# A nanobody against an anti-sigma factor antagonist

A helical surface rich in alanine and leucine poses an awkward chemical problem. Its side chains cannot form hydrogen bonds, so a binder must find specificity in shape, in exposed backbone and in the polar residues nearby. Such was the site addressed here, on an anti-sigma factor antagonist from Saccharomonospora. All structures and outcomes described were computed, and none was measured in an experiment.

Target sequence: MPELSHSDIPLHTQALDVRTQRRGQTVIVKVHGEIDLSTGGGLERELRQALAATQPPHPLVADLSEVSFIGSSGLAVLLEVSRIAEEKGTQLRVVSARRAVRRPVEAAGLQGALRLHPTLESALTDTV

Starting nanobody: EVQLVESGGGLVQAGGSLRLSCVASGISISGLLMAWYRQPPGNERDWVATIYRDLTVYADSVKGRFTVSRDNAKNTLYLQMNSLEPEDTATYYCWDIDNDIWGQGTLVTVSS

Modelled complex:
Amino acid sequence: MPELSHSDIPLHTQALDVRTQRRGQTVIVKVHGEIDLSTGGGLERELRQALAATQPPHPLVADLSEVSFIGSSGLAVLLEVSRIAEEKGTQLRVVSARRAVRRPVEAAGLQGALRLHPTLESALTDTV
Amino acid sequence: EVQLVESGGGLVQAGGSLRLSCVASGISISGLLMAWYRQPPGNERDWVATIYRDLTVYADSVKGRFTVSRDNAKNTLYLQMNSLEPEDTATYYCWDIDNDIWGQGTLVTVSS
Repeated sequence: MPELSHSDIPLHTQALDVRTQRRGQTVIVKVHGEIDLSTGGGLERELRQALAATQPPHPLVADLSEVSFIGSSGLAVLLEVSRIAEEKGTQLRVVSARRAVRRPVEAAGLQGALRLHPTLESALTDTV
Repeated sequence: EVQLVESGGGLVQAGGSLRLSCVASGISISGLLMAWYRQPPGNERDWVATIYRDLTVYADSVKGRFTVSRDNAKNTLYLQMNSLEPEDTATYYCWDIDNDIWGQGTLVTVSS
């Protein structure tokens, strides 16, 4: 394979970078990389932990603005976390303006279920 | 090698029912994100319904009339269509979203 432009030490556990932070009472999970079958389980674990730290009615925000690919396993993770958030009296909000995230969501008819926002600011101020 | 084959289409009177099947071979559909689409004559393909595990989502035009389901033992996706209207006339396709594989379609004609 042609070499990538960054360090290519085998990334057995680093195809996805997930960082959790707060802004006010809102928990934000920032995700960087590709969400596929090999990374989806790790993402689900991080989102569930962040949701447990979320105090309803404040939302959990999954910031996917730096996600370059999402496959069906990633969509499934977001759907599952969204369902659990609703059971807890809050919601998951997803941030991305990238076609790599928007197109799969729209093709599967999941725009309503996932509540996409183009920017983090939009997701933080939506509400209301 | 991997194939999705739809069946169950045909001619039906308005108000009638049909059940479409999508049989998969070469892959297991268990747990996959899958969808039904339809293409009315002379028109673009339209999304109909999506299923993942026990989650189902429907286009507004078919809510309450269509039901998607999956039988993992038979490796088959179903679309139960009730209260059919002439506007439901289309070729119906199943789609394995993850692998980007489509069936060849089955024609449904709803006459008034």

Residues are numbered sequentially along each chain, not by an antibody scheme. Mutations always refer to the nanobody, and each candidate was built from and compared with the reference, the best design up to that point.

In the starting model, framework Y37 and CDR2 residue T50 hydrogen-bonded to the backbone of target A107 and A108, respectively, while framework W47 lay against target A108 and G109. CDR3 covered the same alanines with W95 and I97, and its D98 hydrogen-bonded to target S72. Along the helix bearing that serine, L33 of CDR1 touched target S72 and L75, while Y52 and L55 of CDR2 met target A76 and L79.

## CDR2 and CDR3 around target A108

The first candidate, T50V/V57P, was predicted to weaken binding severely. In the reference, T50 had bonded to the target's A108 backbone and V57 had only grazed target G109 and L110; the candidate could not be placed reliably. Valine lacks a hydroxyl and proline constrains the backbone, so either change could have contributed.

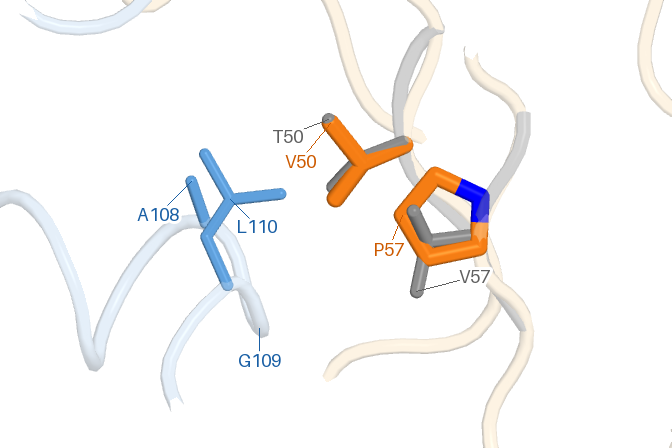
T50V/V57P laid onto the reference pose near target A108, G109 and L110, with old side chains gray, new ones orange and target residues blue. In every panel, a dashed line is a polar contact in that particular model; only those that persist from model to model count as bonds in the text.

I97Q underperformed in silico. Isoleucine had rested on target A108, whereas glutamine turned to target S72. The nanobody's D98 traded its hydrogen bond to S72 for one to the target's S73 backbone, L33 left target L75, and W95 left target A107. A polar amide probably made a poor cover for alanine and unsettled its neighbors.

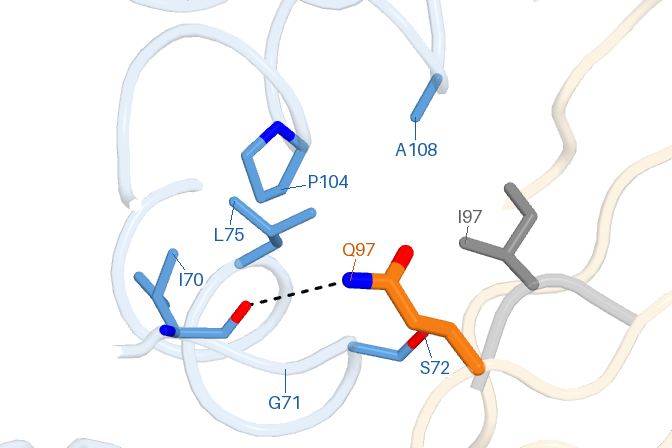
I97Q with target residues including S72, L75 and A108.

V57R was predicted to impair binding. Arginine reached target A113, where valine had lightly brushed G109 and L110. The new contact may not have repaid the cost of placing a charge beside these nonpolar residues.

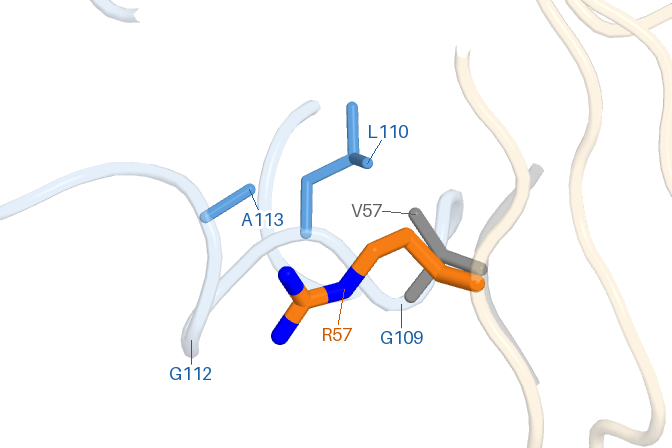
V57R beside target G109, L110, G112 and A113.

With T50S/Y52R, predicted binding diminished sharply. Serine kept the hydrogen bond to the target's A108 backbone, and arginine touched target A76 as tyrosine had. The contacts therefore did not explain the loss.

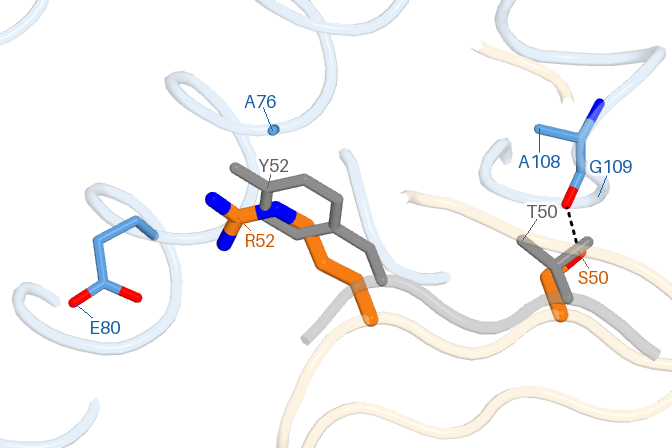
T50S/Y52R with target A76, E80, A108 and G109.

## The helix from target S72 to L79 and the neighboring backbone

L33W/D98L was predicted to destabilize the complex greatly. No dependable binding arrangement replaced the one in which L33 met target S72 and L75 and D98 bonded to S72. Added bulk in CDR1 and the loss of a polar group in CDR3 were both plausible causes.

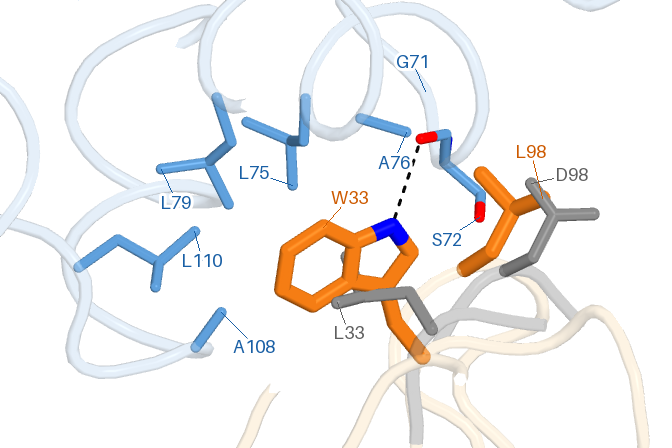
L33W/D98L with target residues including S72, L75, A76 and L79.

T50Y/W95Y also underperformed by a wide margin in silico. The mutations replaced the threonine bonded to target A108 and the tryptophan covering target A107, and the model no longer settled on a position for the nanobody. Their separate effects could not be distinguished here.

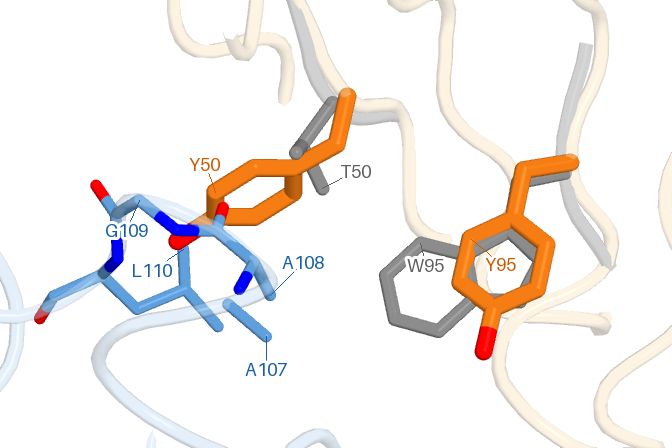
T50Y/W95Y overlaid on the reference pose at target A107, A108, G109 and L110.

Y52D was predicted to impair binding drastically. The tyrosine had lain against target A76, and with aspartate the docking became uncertain. A short, charged side chain presumably could not replace a broad ring on this nonpolar surface.

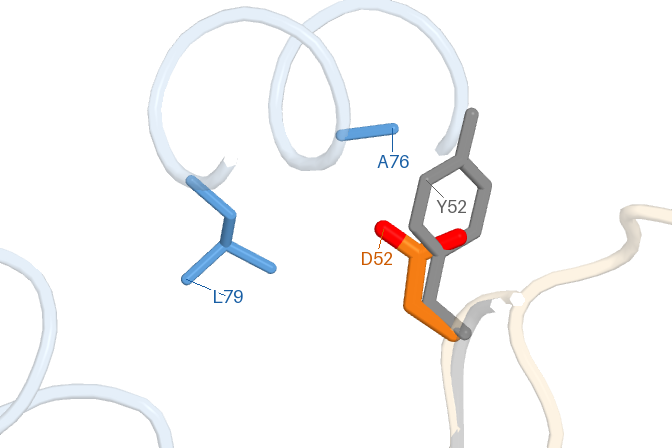
Y52D overlaid on the reference pose near target A76 and L79.

On its own, T50V weakened predicted binding severely, again leaving no reliable placement. Valine is nearly the shape of threonine but has a methyl in place of the hydroxyl. The comparison suggested that the hydrogen bond to the target's A108 backbone was an anchor, and it showed that the first candidate's loss did not require the proline.

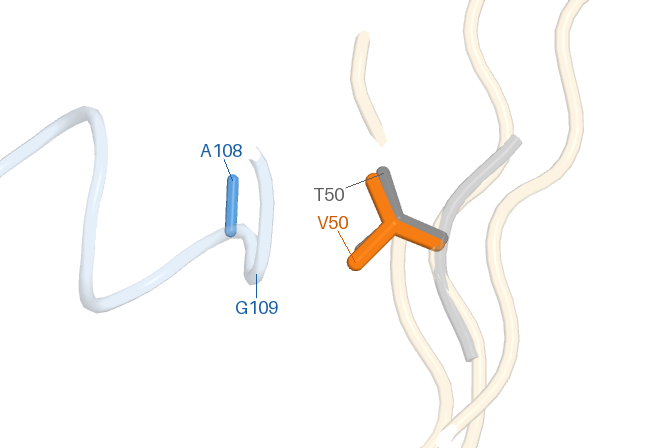
T50V overlaid on the reference pose at target A108 and G109.

## CDR2 between target L79 and A113

L55F was predicted to strengthen binding. Leucine had touched only target L79, while phenylalanine also reached L110 and A113. The larger ring apparently bridged nonpolar surfaces on separate helices. This candidate became the reference.

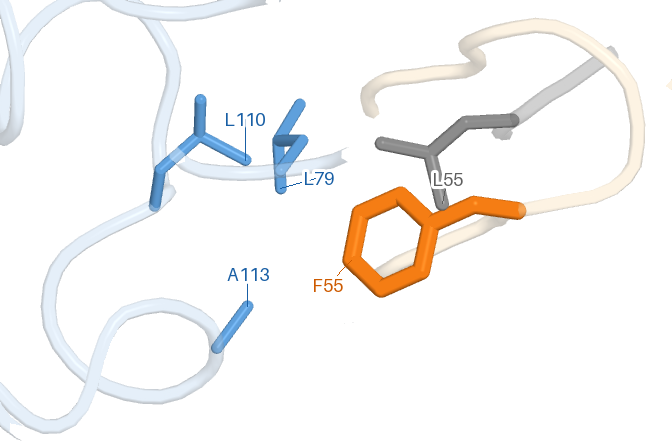
L55F among target L79, L110 and A113.

L33V/F55W fell far short of that reference in silico. Tryptophan retained the phenylalanine's partners, but residue 33 shifted from target L75 to A76. The nanobody's Y52 also gained contact with target E80, and I97 with target S72. Lost packing on L75 or crowding by the indole might have outweighed these additions.

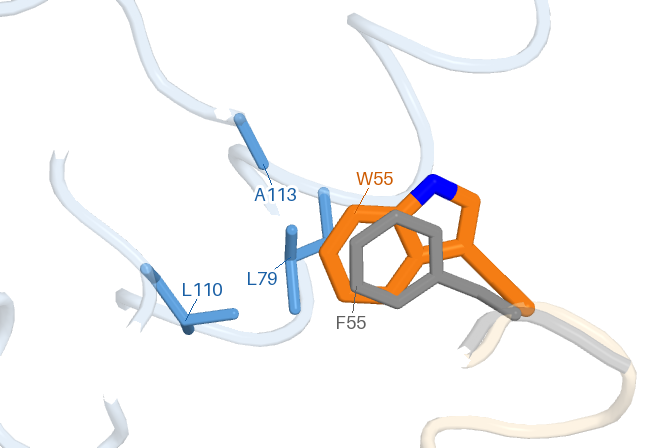
F55W among target L79, L110 and A113.

T50Y, now tested alone, was predicted to destabilize the complex greatly. The threonine's bond to the target's A108 backbone gave way to an unresolved binding arrangement. Tyrosine has a hydroxyl, but its ring probably held that group too far out and crowded the site.

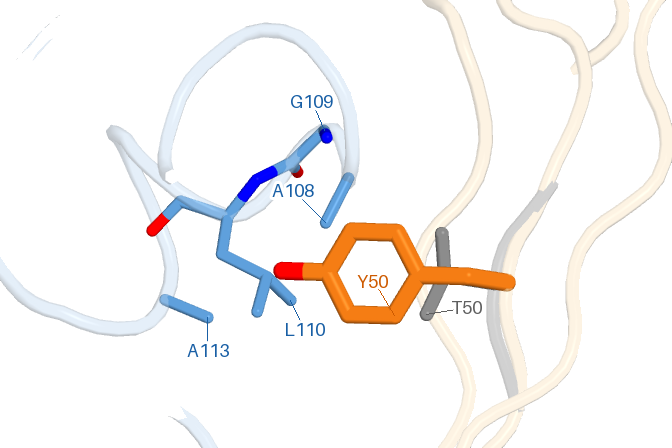
T50Y overlaid on the reference pose near target A108, G109, L110 and A113.

The pair Y52F/I97V was predicted to diminish binding substantially. In this reference Y52 touched target A76 and L79, but phenylalanine kept only A76. Valine lost the isoleucine's contact with target A108 and found no lasting replacement. Both substitutions were conservative, yet both reduced packing, and neither could be blamed alone.

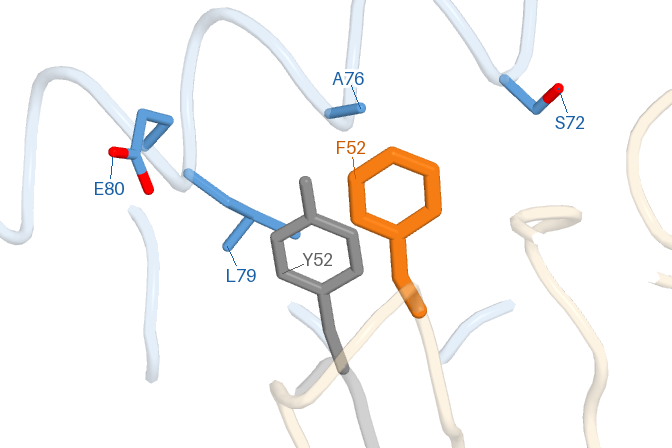
Y52F with target S72, A76, L79 and E80.

## Polar contacts at target A108 and S72

Repeated in the F55 background, T50V again weakened predicted binding severely and gave no trustworthy docking. The broader packing at position 55 evidently did not compensate for removing the hydroxyl that bonded to the target's A108 backbone.

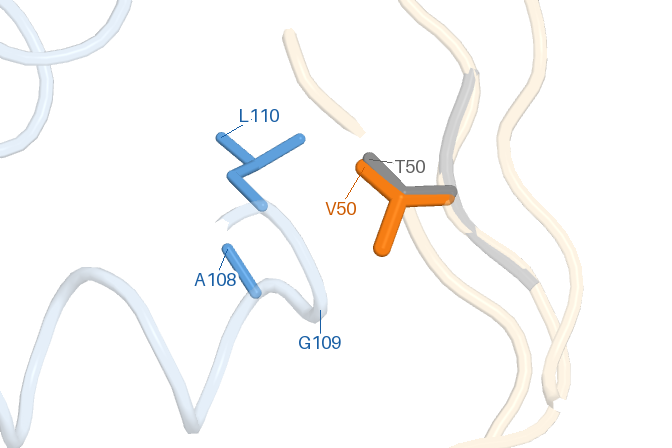
T50V overlaid on the reference pose at target A108, G109 and L110.

D98S was predicted to boost binding. Aspartate had hydrogen-bonded to target S72, and serine kept a link to that residue through the nanobody's backbone. A small neutral side chain may have allowed this bond without the cost of stripping water from a carboxylate. The mutation joined L55F in the reference.

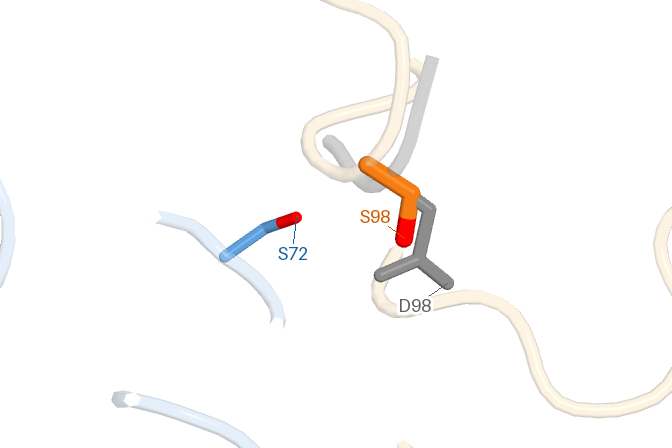
D98S beside target S72.

T50I heavily underperformed in silico. Like valine, isoleucine could not reproduce the threonine's hydrogen bond to target A108, and the nanobody's position was left in doubt. Extra hydrocarbon seemed no substitute for a polar partner to the backbone.

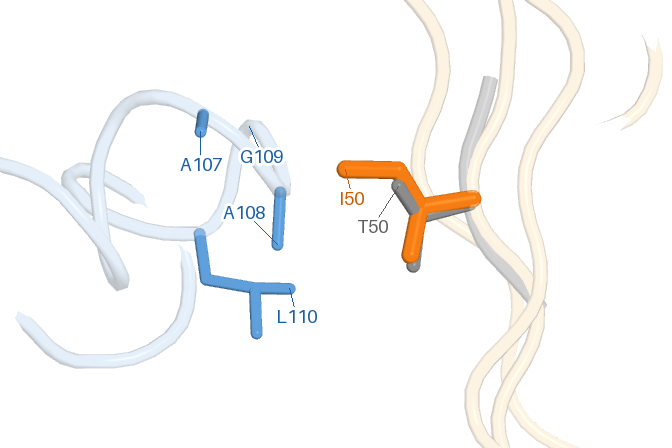
T50I overlaid on the reference pose at target A107, A108, G109 and L110.

## CDR2 along target L79 to E86

R53K/F55R was predicted to improve binding. R53 had formed a salt bridge with target E80, whereas lysine made no persistent contact. At position 55, phenylalanine had touched target L79 and A113; arginine instead lay along L79 and R83, hydrogen-bonded to the L79 backbone and formed a salt bridge with target E86. Elsewhere, T50 gained contact with target L110 and Y52 lost it with target L79.

Arginine's aliphatic stem and charged tip plausibly suited this boundary between nonpolar and charged surface, although neither mutation was tested separately. Both were carried forward.

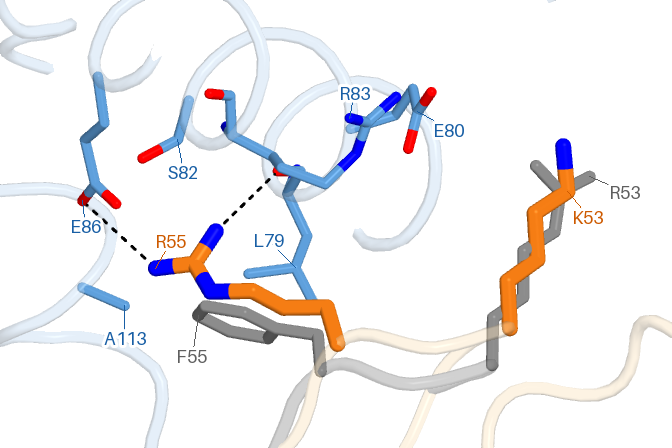
R53K/F55R with target residues including L79, E80, R83 and E86.

## The assembled interface

This last candidate was the best overall. It differed from the start by R53K/L55R/D98S, far outperformed it in silico and had a confidently modelled interface.

Final nanobody: EVQLVESGGGLVQAGGSLRLSCVASGISISGLLMAWYRQPPGNERDWVATIYKDRTVYADSVKGRFTVSRDNAKNTLYLQMNSLEPEDTATYYCWDISNDIWGQGTLVTVSS

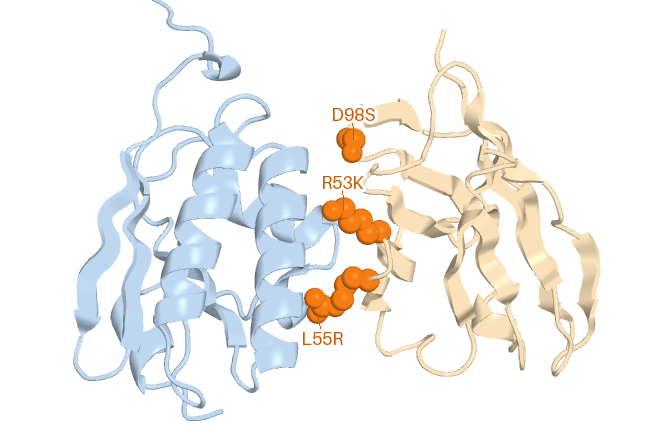
The final complex, with the target pale blue, the nanobody pale orange and the side chains that differ from the start as orange spheres.

The predictions favored a binder anchored to the backbone of target A107 and A108, through Y37, W47 and T50 in the final model. Position 50 called for threonine's compact shape and hydroxyl: valine, isoleucine and tyrosine were strongly disfavored, and serine kept the bond but appeared only in a poorly performing pair.

Around this anchor, the models favored nonpolar coverage by L33 on target L75, Y52 on A76, W95 on A107, I97 on A108, and V57 on L110 and A113. The substitutions to avoid were aspartate at 52, arginine at 57 and glutamine at 97. Positions 33 and 95 were changed only in pairs, so their requirements remained less certain.

Near target S72, serine was preferred to aspartate at position 98. Position 55 benefited from reach, either a phenylalanine spanning target L79, L110 and A113 or, best of all and in combination with K53, an arginine running past target L79 to pair with E86.